Researcher: How does a small helical protein grip a surface where exposed tyrosines and leucines sit among asparagines and charged side chains? It has to cover the greasy parts without stranding the polar ones. The target is a bacterial RNase H type-1 domain-containing protein, and the binder has 85 residues.

Target sequence: MKKSKKRKSKSRLKEKHGLNIWVDGGSLGASGPSVFAYIFKNSHGDIISKSSGYLGIVSSSIAEYLAIINALNSAEYFLHRDINVFSDCLSVVNHINKENPKKPVYFLELHRSVKKLINKFPSINFHHVSRNHPLIQKCHNLCSSCIKNLRISKVWPY

Starting binder: MKKKLSRKEKVEEAIEAIKIRVKDPEPPYLSKSAKKILKKLTNSKNPLKDAKYLLKKLKKKPSSPSDINLIQVLSTFIILVEIEN

Co-folded model of the target and the binder:
């Protein structure tokens, strides 16, 4: 029965078949110029997409939330059915997983946006991971490079 | 003392973020057509309404990586304007 290896058990199939998305949001100081980054990795271990960019002046937690939203807006146009999103920001991961949160008010529009995007994916899960994870560190490096370029530009309201 | 931003002030701040993103010398680049759309947004009488219309239209038929970047920029703009203080 060799063809059954293609249809591995549900847990093994998720590990092998899905799209893995690693995100980071970076901010200068408590609430300053902020950027996002993400990396897409397929079940074969290939990095198939990565991106970073300027977001505006927000807190680091809002930047993380926006990084997830930007990643999902890109992921919507990939063919993968099983999506796993990894973030080192526990507060954001926990908030996304709430069904109808009422607080904090500055997260409500972000939560609403993610819930609309979630409906476009047959299977999507959000996971907290250590900031020491190699792909989270790679996202940190993408954010740092973006912030470095913004500092060189000196176009900030500082 | 952090001052709550009016709808107009949030729009002005979010437009400034778009201007920075359009001039960013690093990838991912926005296409020439995407830059024209974003310039129209900065001159719009009602930028939030126009951004929502453009986002809805673009999501129906994205055709390139630059279209994905534009979707992300428009989505971020709308969210930043709509976030409660």

Modeller: All structures and binding outcomes here come from computed predictions, not from measurement. The binder's fourth helix lies along the target's Leu66 to Tyr77 stretch, while its first helix meets the strand carrying Gly53 and Tyr54. This design is the baseline until a mutant improves on it.

Researcher: What does R21Y+E26K do?

Modeller: Predicted affinity falls sharply. In the first helix, Arg21 rests against the target's Gly53, whereas Tyr21 contacts Tyr54 and hydrogen-bonds to its backbone. Loop residue 26 moves closer to the target's Asn149 as lysine. The binder's Lys59 loses its backbone hydrogen bond to Tyr77, but the contacts hardly explain so large a drop.

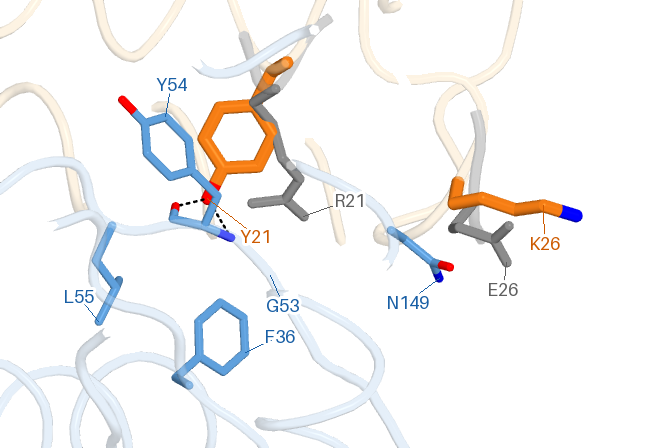
R21Y+E26K near the target's Gly53, Tyr54 and Asn149, with old side chains gray, new ones orange and target residues blue. In every panel, a dashed line is a polar contact in that particular model; the text follows the consensus of the predictions, so the two can differ.

Researcher: And P62Y+I83M, both in loops?

Modeller: Predicted binding is about the same, so the baseline stays. Tyr62 leans on the target's Tyr77 as proline does. Met83 keeps the target's Leu110 and trades Tyr106 for Ile62, apparently one hydrophobic contact for another.

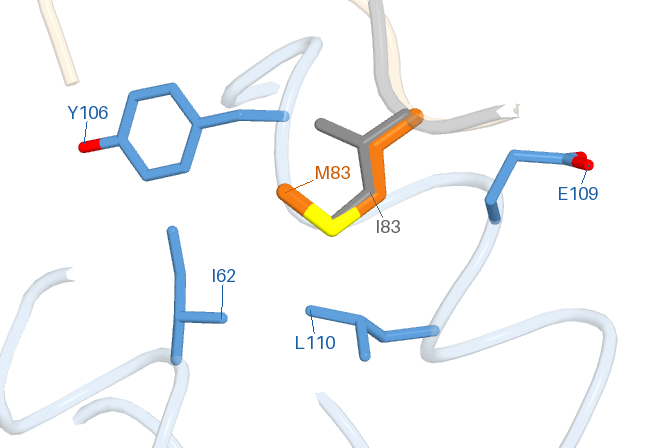
I83M with the target's Ile62, Tyr106, Glu109 and Leu110.

Researcher: What about P62V+Q72Y+I83L?

Modeller: That is a much poorer predicted binder, with no reliable placement on the target. In the baseline, Gln72 of the fourth helix hydrogen-bonds to the target's Tyr38 and the backbone of Asn70. Tyrosine may be too bulky there, though the two loop changes could contribute.

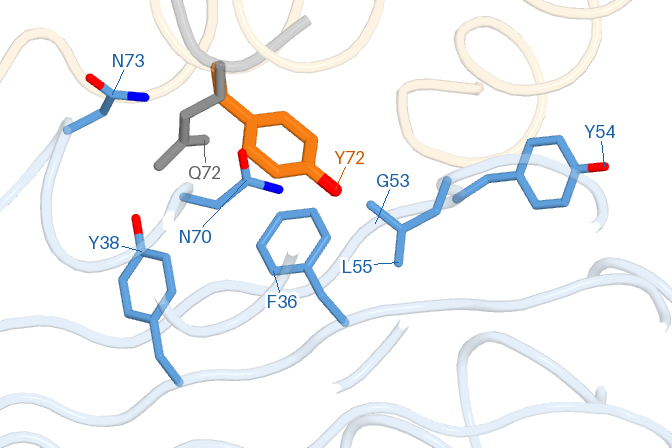
Q72Y laid onto the earlier design's pose, near the target's Phe36, Tyr38 and Asn70.

Researcher: How does E13N+P62V+Q72H fare?

Modeller: It is predicted to bind better and becomes the baseline. His72 gives up the bond to Asn70's backbone but keeps the one to Tyr38, and nestles against the target's Phe36, Tyr38 and Asn70. A compact polar ring plausibly suits this partly aromatic spot. Val62 still touches Tyr77, and position 13 in the first helix has no lasting contact either way. The binder's Lys59 gains a salt bridge to Glu76, while its Thr76 swaps a hydrogen bond to Asn70 for contact with Leu55. No single change can claim the gain.

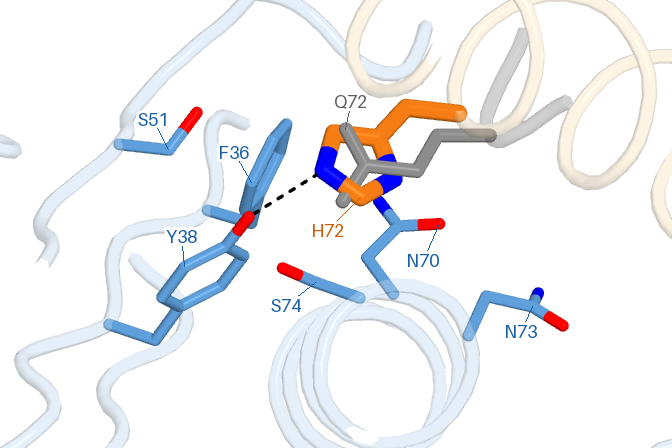
Q72H among the target's Phe36, Tyr38, Asn70 and Asn73.

Researcher: What happens with L80E+E82T, in the fourth helix?

Modeller: Predicted affinity drops steeply, and the binder finds no trustworthy position. Leu80 only grazes the target's Leu55, Val58 and Leu66, but a charge beside those greasy residues may be costly to desolvate. Removing Glu82 should, if anything, ease repulsion from the target's Glu109, so Glu80 is the likelier cause.

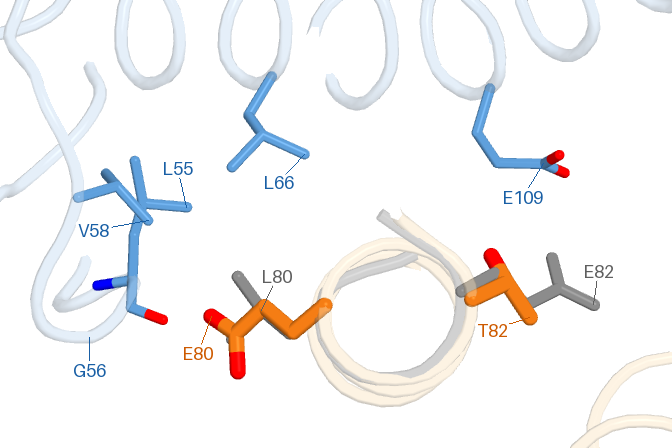
L80E+E82T laid onto the earlier design's pose, near the target's Leu55, Val58, Leu66 and Glu109.

Researcher: And K23V+E26R+T76V?

Modeller: This mutant is predicted to bind far worse, and its docking is uncertain. In the baseline, Lys23 of the first helix touches the target's Val155, Glu26 brushes Asn149, and Thr76 sits against Leu55. The changes remove a hydroxyl and a positive charge and reverse a negative one, but the contacts do not say which matters.

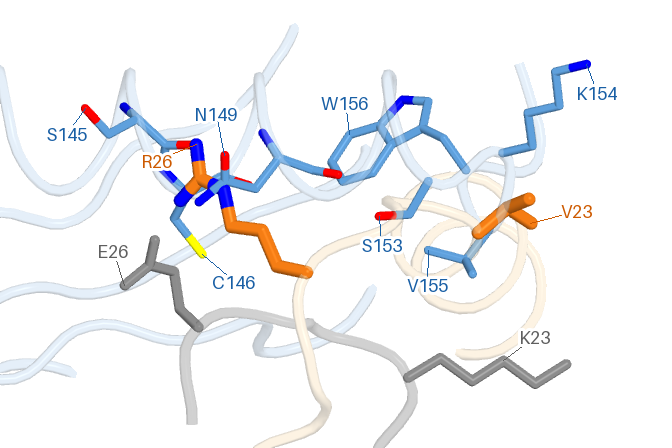
E26R and K23V laid onto the earlier design's pose, near the target's Asn149, Lys154 and Val155.

Researcher: What of Y29D+H72N?

Modeller: It is a poorer predicted binder. Asn72 hydrogen-bonds to the target's Asn73 and Asn70's backbone but lacks histidine's contacts with Phe36 and Tyr38. The binder's Thr76 regains its bond to Asn70, while Lys59 loses its links to Asn73, Glu76 and Tyr77. Loop residue 29 makes no steady contact before or after, so losing the ring at 72 is the more plausible reason.

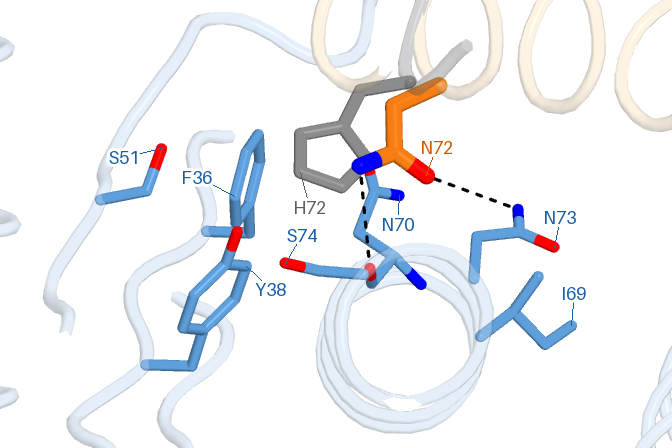
H72N with the target's Phe36, Tyr38, Asn70 and Asn73.

Researcher: How about A17R+R21F, in the first helix?

Modeller: Predicted affinity falls, and the binder shifts on the target. Ala17 lies against Tyr54, whereas Arg17 hydrogen-bonds to the backbone of Ile57. Residue 21 leaves Gly53 and Tyr54 for Val155. The binder's Lys59 and Val62 rearrange their contacts, Ile68 loses Ser74, and Ile71 loses Tyr77. The new bonds seem not to repay the disturbed fit.

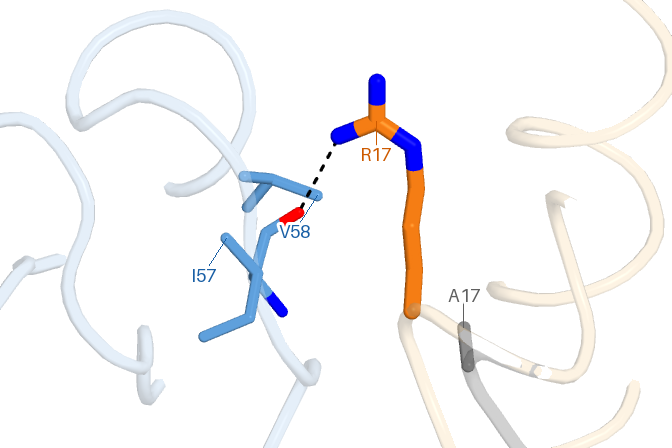
A17R by the target's Ile57 and Val58, with the old binder laid onto the new pose.

Researcher: What does I20Y+L80W+E82N give?

Modeller: A far poorer predicted binder, without a dependable pose. Ile20 in the first helix normally contacts the target's Tyr54, and Leu80 borders the Leu55 patch. Large rings at either place may crowd the interface, though their effects cannot be separated from that of Asn82.

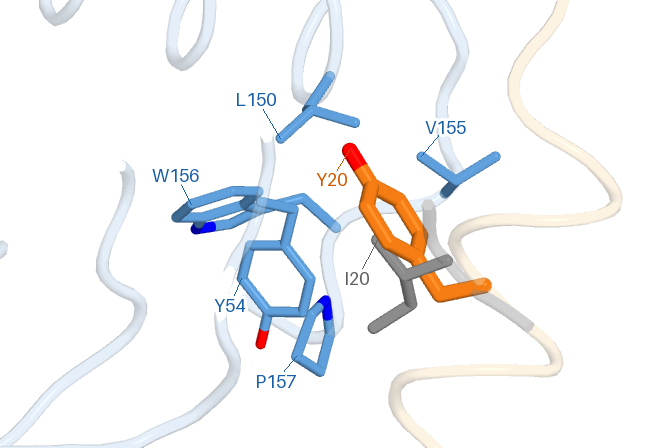
I20Y laid onto the earlier design's pose, near the target's Tyr54, Leu150 and Val155.

Researcher: And S75N+E82K, in the fourth helix?

Modeller: Predicted affinity is essentially unchanged, and neither change is kept. Lys82 turns a like-charge pairing with the target's Glu109 into a salt bridge. Asn75, however, loses serine's hydrogen bond to Asn73 and only skims Ile69, Asn70 and Asn73. The effects may cancel, or both may be small.

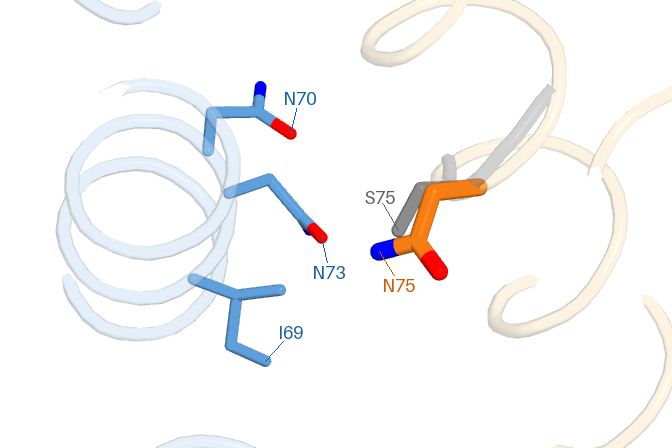
S75N beside the target's Ile69, Asn70 and Asn73.

Researcher: What about R21K+E26L?

Modeller: It is predicted to bind much worse. Lys21 keeps the charge but not arginine's contacts with the target's Gly53 and Tyr54, and Leu26 loses the light touch on Asn149. Arginine's flat guanidinium group may lie against that strand in a way lysine cannot, although position 26 could share the blame.

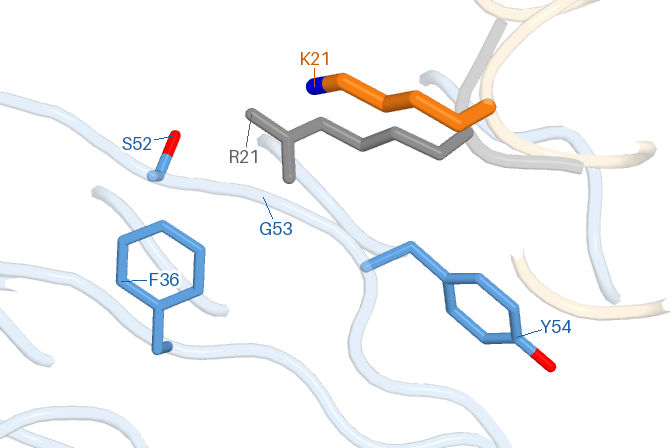
R21K near the target's Ser52, Gly53 and Tyr54.

Researcher: How does E26Q+I79V+E82Y do?

Modeller: Predicted affinity falls a long way, and no convincing complex emerges. Ile79 in the fourth helix fits against the target's Leu66, Ile69 and Leu110, and the shorter valine may underfill that hydrophobic patch. Tyrosine also adds bulk by Glu109, and Glu26 loses its charge, so the cause stays open.

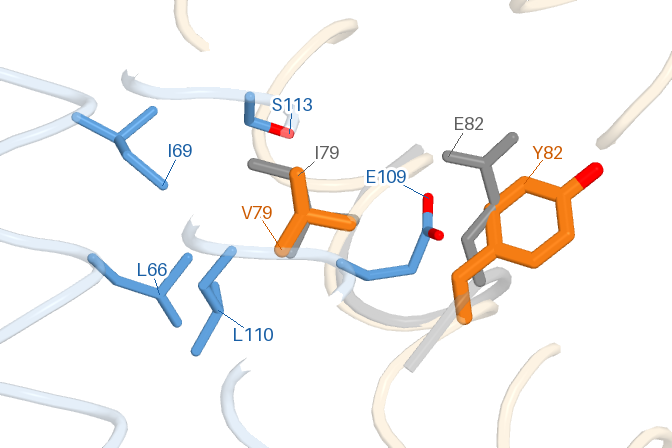
I79V+E82Y with the target's Leu66, Ile69, Glu109 and Leu110.

Researcher: And K2P+K23E?

Modeller: This is a better predicted binder, and it becomes the baseline. Neither Pro2, near the chain's start, nor Glu23 touches the target steadily, and Lys23's contact with Val155 is gone. Yet the following loop engages more, with the binder's Glu26 against Asn149 and Pro28 against Ser51 and Ser52. The benefit may be indirect, through how that loop settles.

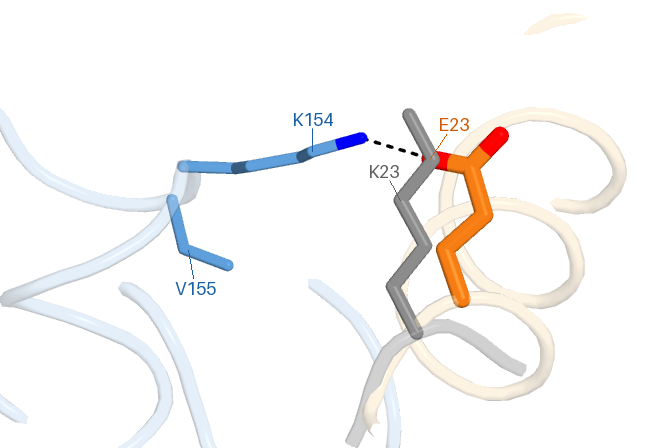
K23E near the target's Lys154 and Val155.

Researcher: What happens with M1S+E82T?

Modeller: Predicted binding holds about level, so the baseline stands. Ser1 drops methionine's faint contacts with the target's Ile57, Val58 and Ile62, and the binder's Asp24 loses Leu150. Thr82 still touches Glu109, without the like charge. Its apparent tolerance here supports suspecting Glu80 in L80E+E82T.

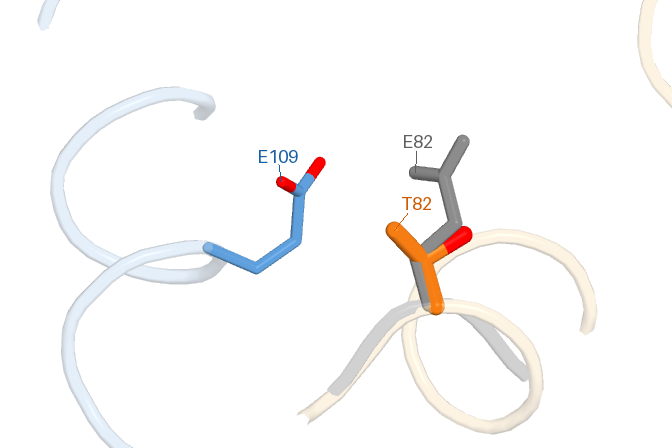
E82T beside the target's Glu109.

Researcher: And A17W+E23Q+H72Q?

Modeller: It is predicted to bind far worse, with no well-defined pose. Glutamine removes the ring that meets the target's Phe36 and Tyr38, but the starting design docks with Gln72, and Glu23 has no steady contact to lose. That points tentatively to tryptophan being too large for Ala17's place against Tyr54.

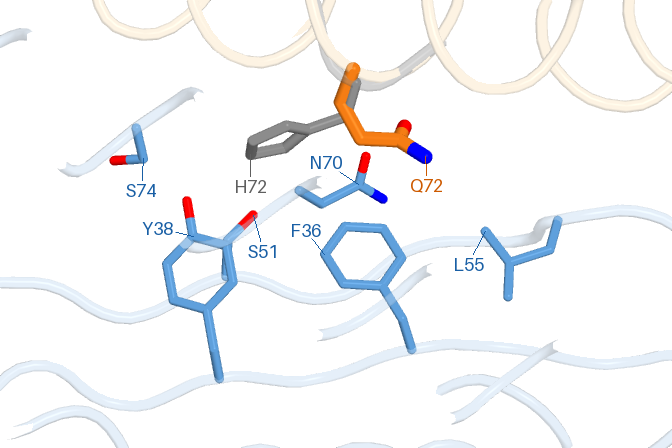
H72Q laid onto the earlier design's pose, near the target's Phe36, Tyr38 and Asn70.

Researcher: Which design is best overall?

Modeller: The one carrying K2P+E13N+K23E+P62V+Q72H. It is a better predicted binder than the start, and its interface is modelled with confidence.

Final binder: MPKKLSRKEKVENAIEAIKIRVEDPEPPYLSKSAKKILKKLTNSKNPLKDAKYLLKKLKKKVSSPSDINLIHVLSTFIILVEIEN

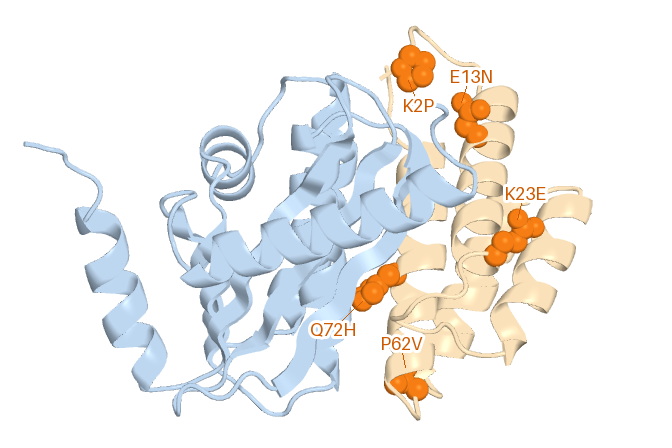
The whole final complex, with the target pale blue, the binder pale orange and side chains that differ from the start as orange spheres.

Researcher: So what does this target want from a binder?

Modeller: The predictions favor a fourth helix with aliphatic side chains on the greasy patches: Ile68 and Ile71 against the target's Tyr77, Ile79 against Leu66, Ile69 and Leu110, and isoleucine or methionine just beyond at 83. Between them, they favor a compact polar ring, His72, by Phe36 and Tyr38, and small hydroxyl residues, Ser75 bonding to Asn73 and Thr76 touching Leu55. From the third helix, Lys59 links to Asn73, Glu76 and Tyr77. Against the target's Tyr54 they favor small Ala17, aliphatic Ile20 and Arg21, with Glu26 and Pro28 contacting the target from the next loop.

Binder positions 62 and 82 appear tolerant. The predictions disfavor bulk at 17, 20 and 72, charge or bulk at 80, shortening Ile79, and replacing Arg21 or Glu26, though each warning rests on mutants with several changes. A new hydrogen bond or salt bridge is no guarantee of higher predicted affinity.